The target was a DNA-binding helix-turn-helix protein from Mobiluncus mulieris.

Target sequence: MSNAIAVRRVRLADMARKPREIRELDKALSAILKAIWIKSGLLQKDLGDEIGVSQDRISTVLRGLSPIGVGEADALCQALGLDLLPVLAAAEWMVYGQPPEGFTRQEQIDVAALFEAAARYRD

Starting nanobody, numbered sequentially along the chain: EVQLVESGGGLVQTGDSLRLSCAASGSTAPPSEMAWFRQAPGKQRELVARVNNYGSILYADFAKVRFTISRDTAKQTVYLQMSSLRPEDTAVYYCAVLVRYERYWGQGTQVTVSS

Predicted structure:
């Protein structure tokens, strides 16, 4: 009776407590942001100062080593001259393999340009 | 074809001011970013300042106090007001724009600051 059954607990609460996983969409988003950052010629320190985070935070996010919050992604997009919605659409295209629908022709061109720019950094 | 024309460079004295201008033309889409870079002899090209289509402005550390970037969107023109110029500001100043996520460069304008 003292041999308690070591039942492996798999509960939603335990899964919610674990460090957040870096999902494929997070990696795709980071790849797009990194591609545009490289073309910008901006220092990561200066981007961090602009949006109120450390240079280390910028580096970690752009390397795909930490997920980025929606508000942080929006701020980083604005600092890079990007609209958030086309960036998210390009990231979804990278993950799910289907071009976005419901965009104007100009928006589709912008999404495709972001998708192609990120191709080098998908890993 | 995107074309960039810089103007306003020249020879000035320490402490003087200069205003650089760069007009963009031939773009099929408005630039999402307009910027100034500079390259001194024997050094790598470096950002001075940029402004993007959200109105966000970024300065390099050396420029934060003495330089001001501004744009006239209707004319597709970017300006760099340089104040309290020093000999170390001597460089070729390049205009750059970002159009559909590709960067285009001007030919550069020489700024020379004498002691």
């Amino acid at each position: 009776m003292s041999n308690a059954i070591a039942v492996r607990r798999v509960r939603l609460a335990d899964m919610a407590r674990k460090p957040r996983e870096i999902r494929e969409l997070d990696k795709a988003l980071s790849a797009i942001l990194k591609a545009i950052w490289i073309k910008s010629g901006l220092l990561q320190k200066d981007l961090g100062d602009e949006i109120g985070v450390s240079q280390d935070r910028i580096s970690t996010v752009l390397r795909g080593l930490s997920p980025i919050g929606v508000g942080e992604a929006d701020a980083l997009c604005q600092a890079l001259g990007l609209d958030l919605l086309p960036v998210l659409a390009a990231a979804e295209w990278m993950v799910y393999g289907q071009p976005p629908e419901g965009f104007t022709r100009q928006e589709q061109i912008d999404v495709a340009a972001l998708f192609e720019a990120a191709a080098r950094y998908r890993d | 074809e995107v074309q960039l024309v810089e103007s306003g460079g020249g020879l000035v004295q320490t402490g003087d001011s200069l205003r650089l201008s760069c007009a963009a033309s031939g773009s099929t889409a408005p630039p999402s970013e307009m910027a100034w870079f500079r390259q001194a002899p024997g050094k790598q090209r470096e950002l001075v300042a940029r402004v993007n289509n959200y109105g966000s402005i970024l300065y390099a550390d050396f420029a934060k106090v003495r330089f001001t970037i501004s744009r006239d969107t209707a004319k597709q023109t970017v300006y760099l007001q340089m104040s309290s110029l020093r000999p170390e500001d001597t460089a070729v100043y390049y205009c750059a724009v970002l159009v559909r996520y590709e960067r285009y460069w001007g030919q550069g304008t020489q700024v020379t600051v004498s002691s």

All structures and effects described here came from computation, and none was measured in an experiment.

The first design carried N52K in CDR2, and the predicted effect was negative. Binder Asn52 had hydrogen-bonded to the backbone of target Gln78 and Ala79, at the end of a helix, and rested against target Gly81. The lysine variant could not be placed reliably, so its contacts were unknown. A short amide can meet backbone groups at close range, whereas a long, charged lysine probably fitted that space poorly.

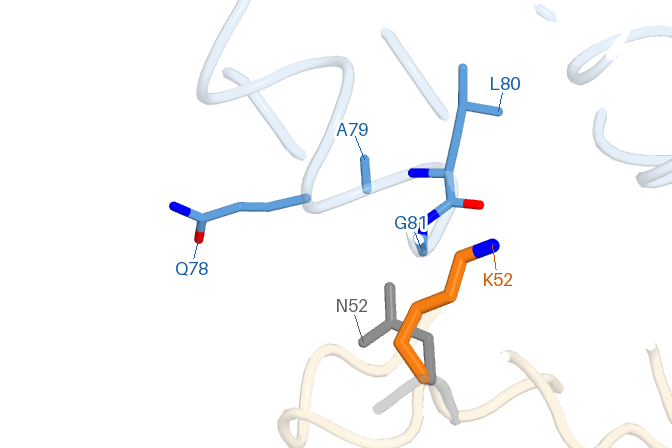
N52K overlaid on the earlier pose near target Gln78, Ala79 and Gly81, with the old side chain gray, the new one orange and target residues blue. Only one of the repeated predictions is pictured each time, with dashes for its possible hydrogen bonds; only those that persist from model to model count as bonds in the text.

R50I, also in CDR2, was expected to reduce affinity. In the baseline, still the starting sequence, binder Arg50 formed a salt bridge with target Glu50, hydrogen-bonded to the backbone of target Ala79 and lay against target Leu42. No dependable structure emerged for the variant, but an isoleucine side chain could have supplied neither polar interaction, which likely accounted for the loss.

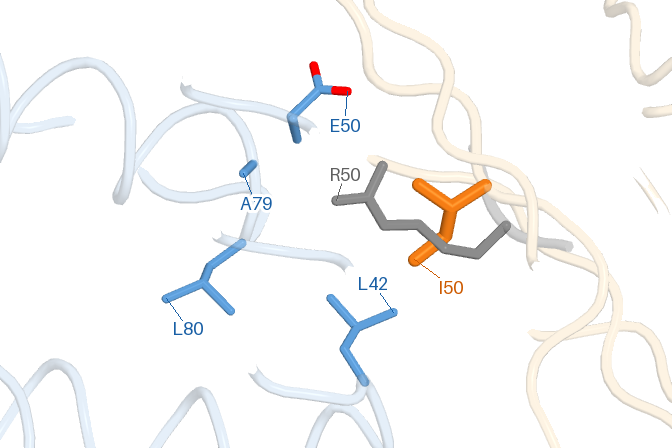
R50I beside target Leu42, Glu50, Ala79 and Leu80.

With L58S, the modelled interaction got weaker. Leu58 in the binder's CDR2 had packed against target Leu42 and Asp46. The arrangement with serine was uncertain, though such a small, polar side chain would be expected to cover less of this surface and give up the hydrophobic contact between the two leucines.

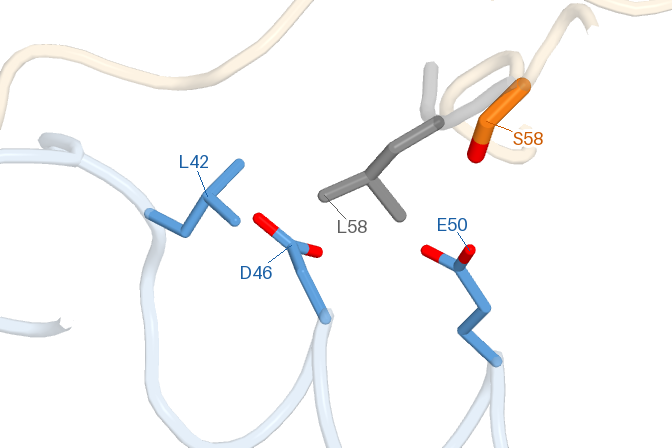
L58S with target Leu42, Asp46 and Glu50.

L58R put a long, positive side chain at the same position, and its predicted effect was also negative. Target Asp46 and Glu50 offered possible charge partners, but there was no trustworthy model to show arginine reaching either. The result suggested that leucine's nonpolar packing mattered more here than matching the nearby charge.

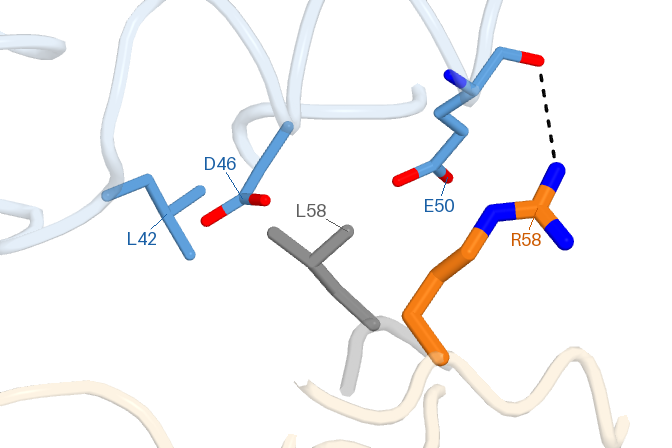
L58R near target Leu42, Asp46 and Glu50.

The next design combined two CDR2 edits, R50Y+Y54T, and was expected to bind less tightly than the baseline. Binder Tyr54 had lain across target Gln78, Gly81, Leu82 and Asp83, with hydrogen bonds to Asp83 and the Leu82 backbone. Threonine was probably too short to span that loop, and tyrosine at binder position 50 could not preserve the salt bridge to target Glu50. The new contacts were unresolved, and the loss could not be assigned to either edit.

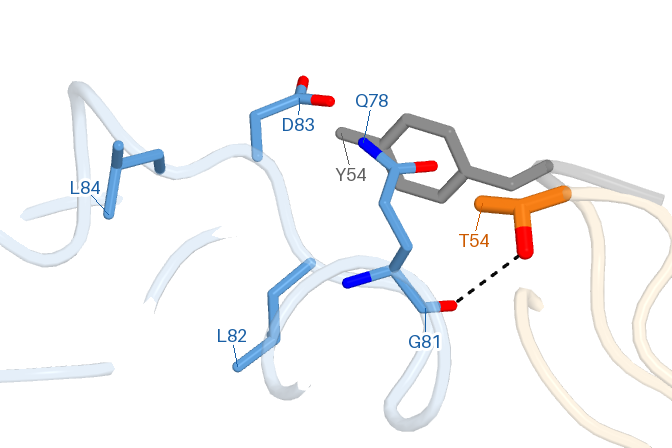
The Y54T edit with target Gln78, Gly81, Leu82 and Asp83.

R50F on its own weakened the modelled interaction. Its geometry was uncertain: phenylalanine might still have reached target Leu42, but it had no charge for target Glu50 and no side-chain donor for the backbone of target Ala79. Aliphatic and aromatic replacements had now both fared poorly, pointing to the polar head of binder Arg50 as the important part.

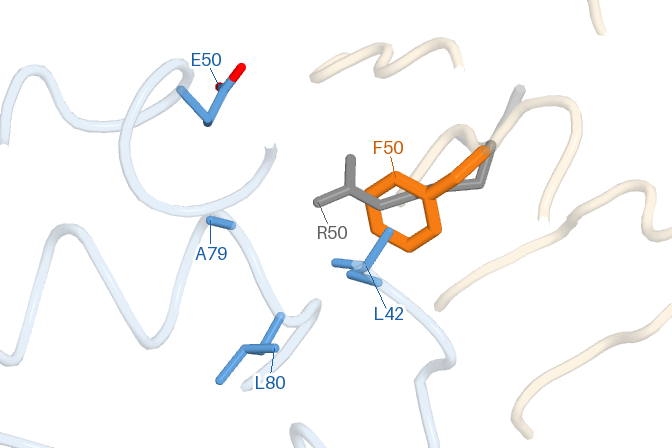
R50F among target Leu42, Glu50, Ala79 and Leu80.

R103Y, in CDR3, left predicted affinity about the same. Binder Arg103 had hydrogen-bonded to the backbone of target Lys39 and Ser40 and leaned on Ser40; tyrosine packed against both without those bonds. Elsewhere, binder Leu98 gained contact with target Gly81, binder Arg50 lost target Leu42, and binder Asn52 lost its bond to target Ala79 and its contact with Gly81. Gains and losses apparently balanced, and the edit was not kept.

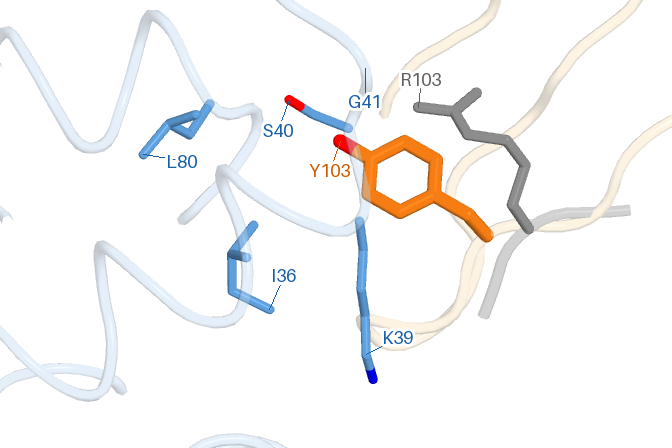
R103Y next to target Lys39, Ser40 and Gly41.

For S56T in CDR2, the predicted effect was negative. Binder Ser56 had made a hydrogen bond to target Glu50, and threonine retained a hydroxyl that could in principle do the same. Its extra methyl group, branching close to the backbone, may have been hard to accommodate, but without a reliable structure the cause remained open.

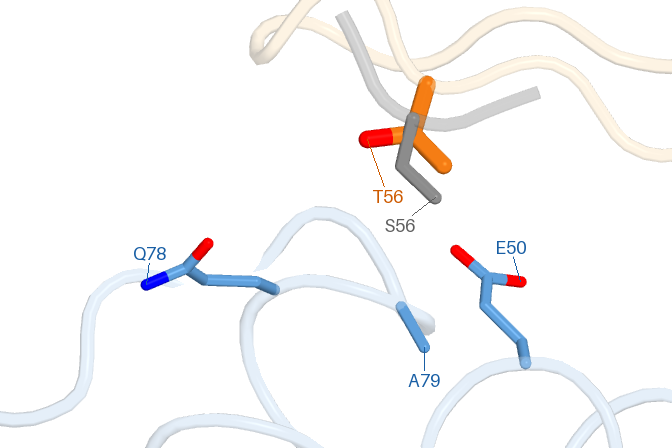
S56T facing target Glu50, Gln78 and Ala79.

S56M was expected to enhance affinity. Methionine gave up the hydrogen bond to target Glu50 and instead packed against target Glu50, Gln78 and Ala79, while binder Asn52 lost its contact with target Gly81. Even polar residues offer carbon surface along their side chains, and a long, flexible, unbranched methionine plausibly reached surface that serine and threonine could not. This design became the baseline.

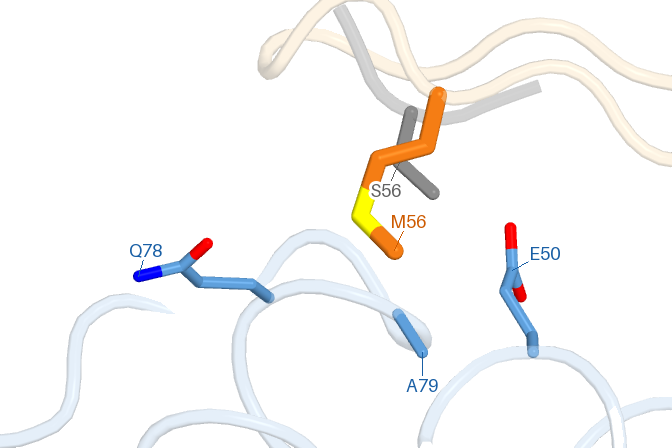
S56M facing target Glu50, Gln78 and Ala79.

Adding L98I in CDR3 made no appreciable difference to the modelled interaction. Binder Leu98 had only grazed target Lys39 and Ser40, whereas isoleucine sat more fully against Ser40. The two isomers share size and hydrophobicity, so the small change in packing seemed to count for little. The baseline retained leucine.

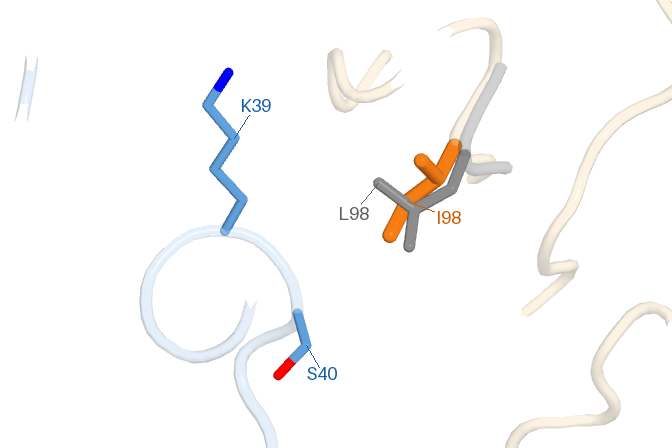
L98I alongside target Lys39 and Ser40.

With E33M in CDR1, the modelled interaction got much stronger. Binder Glu33 had made only marginal contact with target Ser40 and Leu42, and methionine settled against Ser40. Binder Asn53 also gained a hydrogen bond to the backbone of target Gly81. Binder Arg103 shifted its packing from target Ser40 to Lys39 and lost its bond to the Ser40 backbone, while binder Asp61 no longer sat close to the like charge of target Asp46.

A carboxylate is costly to shield from water when it has no partner, so replacing it with a nonpolar side chain was a likely source of the gain, although the surrounding changes may have contributed. E33M joined S56M in the baseline.

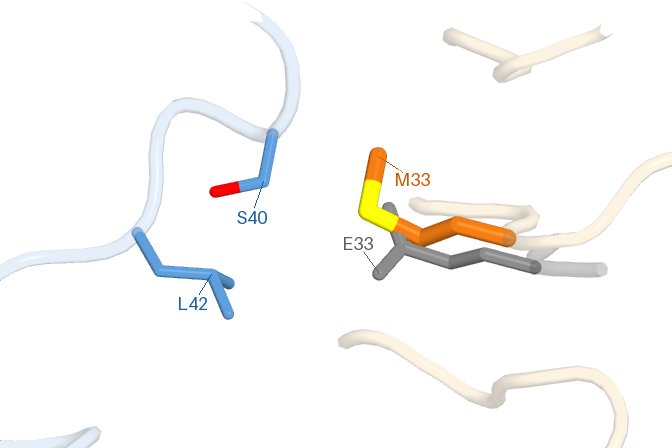
E33M with target Ser40 and Leu42.

L98S was expected to reduce affinity sharply. In the new baseline, binder Leu98 lay against target Lys39, whose long hydrocarbon stem suits a nonpolar neighbour. The serine variant yielded no convincing complex. Since isoleucine had been tolerated here, the position appeared to need hydrophobic bulk more than the exact shape of leucine.

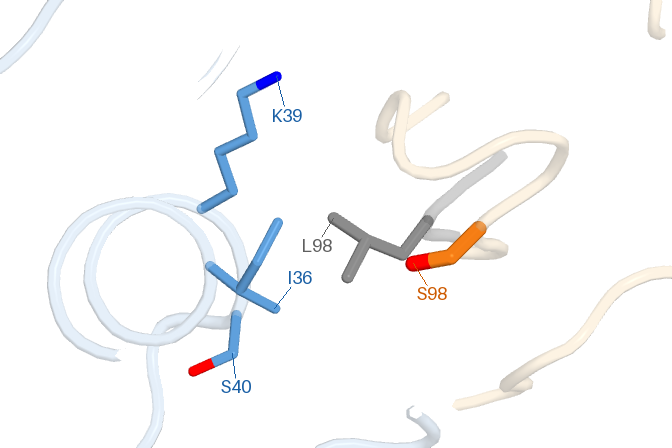
L98S near target Ile36, Lys39 and Ser40.

The predicted effect of S32P, in CDR1, was strongly negative. Binder Ser32 had merely brushed target Gly81, and the variant's contacts could not be established, so the contacts did not explain a loss this large. Proline restricts the backbone and removes its amide hydrogen, which may have distorted the loop next to binder Met33.

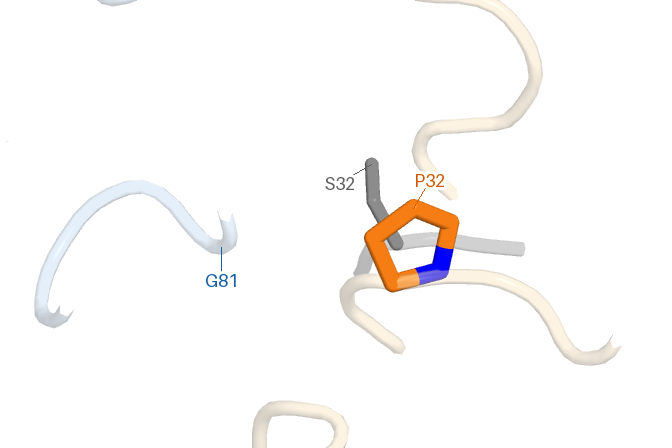
S32P beside target Gly81.

Y54H+L98I changed CDR2 and CDR3 together and strengthened the modelled interaction. Like tyrosine, binder His54 packed against target Gln78 and Gly81 and hydrogen-bonded to target Asp83 and the Leu82 backbone. It gave up packing on Leu82 but added a hydrogen bond to Gln78, consistent with a compact, polar ring suiting this site. Binder Ile98 contacted both target Lys39 and Ser40, where leucine had packed only on Lys39, and binder Ser32 came to rest against target Gly81.

L98I alone had been neutral, which hinted at a role for histidine, but that comparison preceded E33M and did not separate the edits in this background. Both were carried into the baseline.

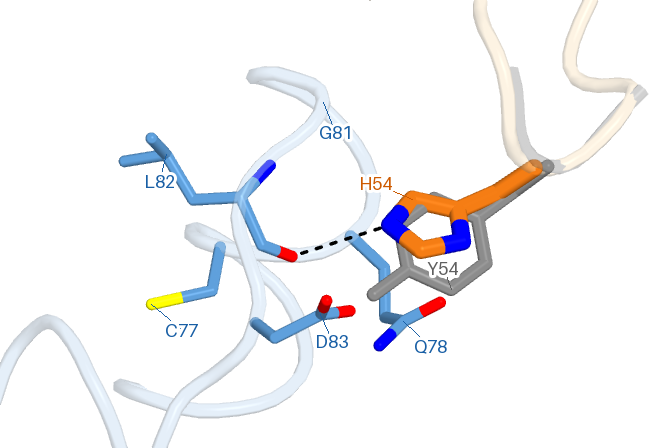
The Y54H edit among target Gln78, Gly81, Leu82 and Asp83.

L58V made the modelled interaction much weaker. By this stage binder Leu58 was packing along a target helix, on Asp46 and Glu50. Valine could not be positioned with confidence, but it is shorter and branches nearer the backbone, so it may have fallen short of that surface. Together with the serine and arginine results, this suggested a need for both the reach and the nonpolar character of leucine.

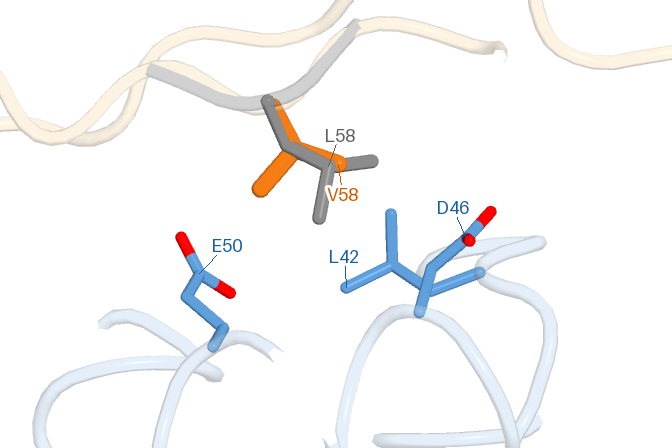
L58V overlaid on the earlier pose, with target Leu42, Asp46 and Glu50.

S32W was expected to reduce affinity greatly. Binder Ser32 now sat against target Gly81, where the absence of a side chain allows a close approach to the backbone. No reliable arrangement was found with tryptophan, whose large ring may simply not have fitted. As proline had also been unfavorable, the position seemed to prefer a small residue that left the backbone unconstrained.

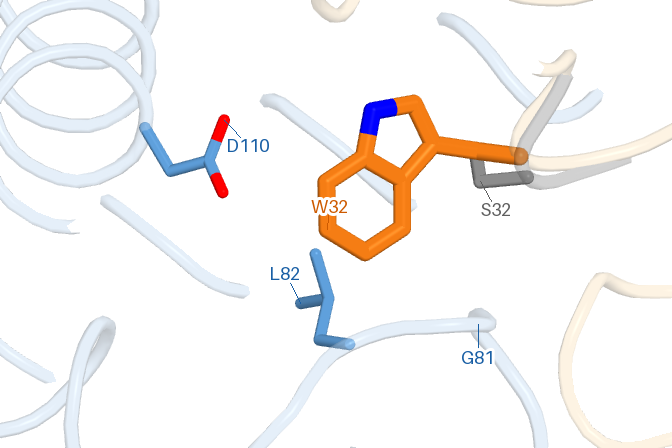
S32W with target Gly81, Leu82 and Asp110.

The best design overall was E33M+Y54H+S56M+L98I. Its interface was modelled with confidence, and its predicted interaction was far stronger than that of the starting nanobody.

Final sequence: EVQLVESGGGLVQTGDSLRLSCAASGSTAPPSMMAWFRQAPGKQRELVARVNNHGMILYADFAKVRFTISRDTAKQTVYLQMSSLRPEDTAVYYCAVIVRYERYWGQGTQVTVSS

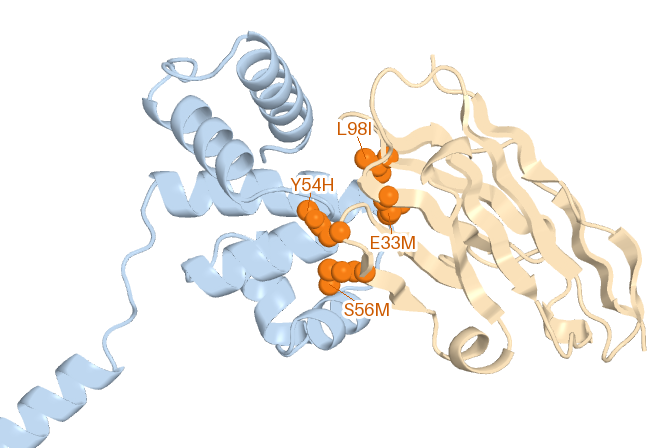
The whole final complex, with the target pale blue, the binder pale orange and the side chains of E33M+Y54H+S56M+L98I as orange spheres.

Taken together, the predictions favored a binder that kept precise polar contacts in CDR2 and surrounded them with nonpolar packing. Binder Arg50 supplied the positive charge for target Glu50, binder Asn52 a short amide for the backbone of target Gln78 and Ala79, and binder His54 a hydrogen-bonding ring for the target stretch from Gln78 to Asp83. Beside them, a long, flexible methionine was preferred at binder position 56 and leucine at 58.

Against target Lys39 and Ser40, the predictions favored methionine over glutamate at binder position 33, and leucine or isoleucine at 98. Binder Tyr101 packed against target Ile36, Leu82, Asp110, Ala113 and Leu114, and binder Glu102 formed salt bridges with target Lys39 and Arg120, although neither position was tested by an edit. The models argued against hydrophobic replacements for binder Arg50, lysine at 52, threonine at 56, shorter or positively charged side chains at 58, serine at 98, and proline or tryptophan at 32.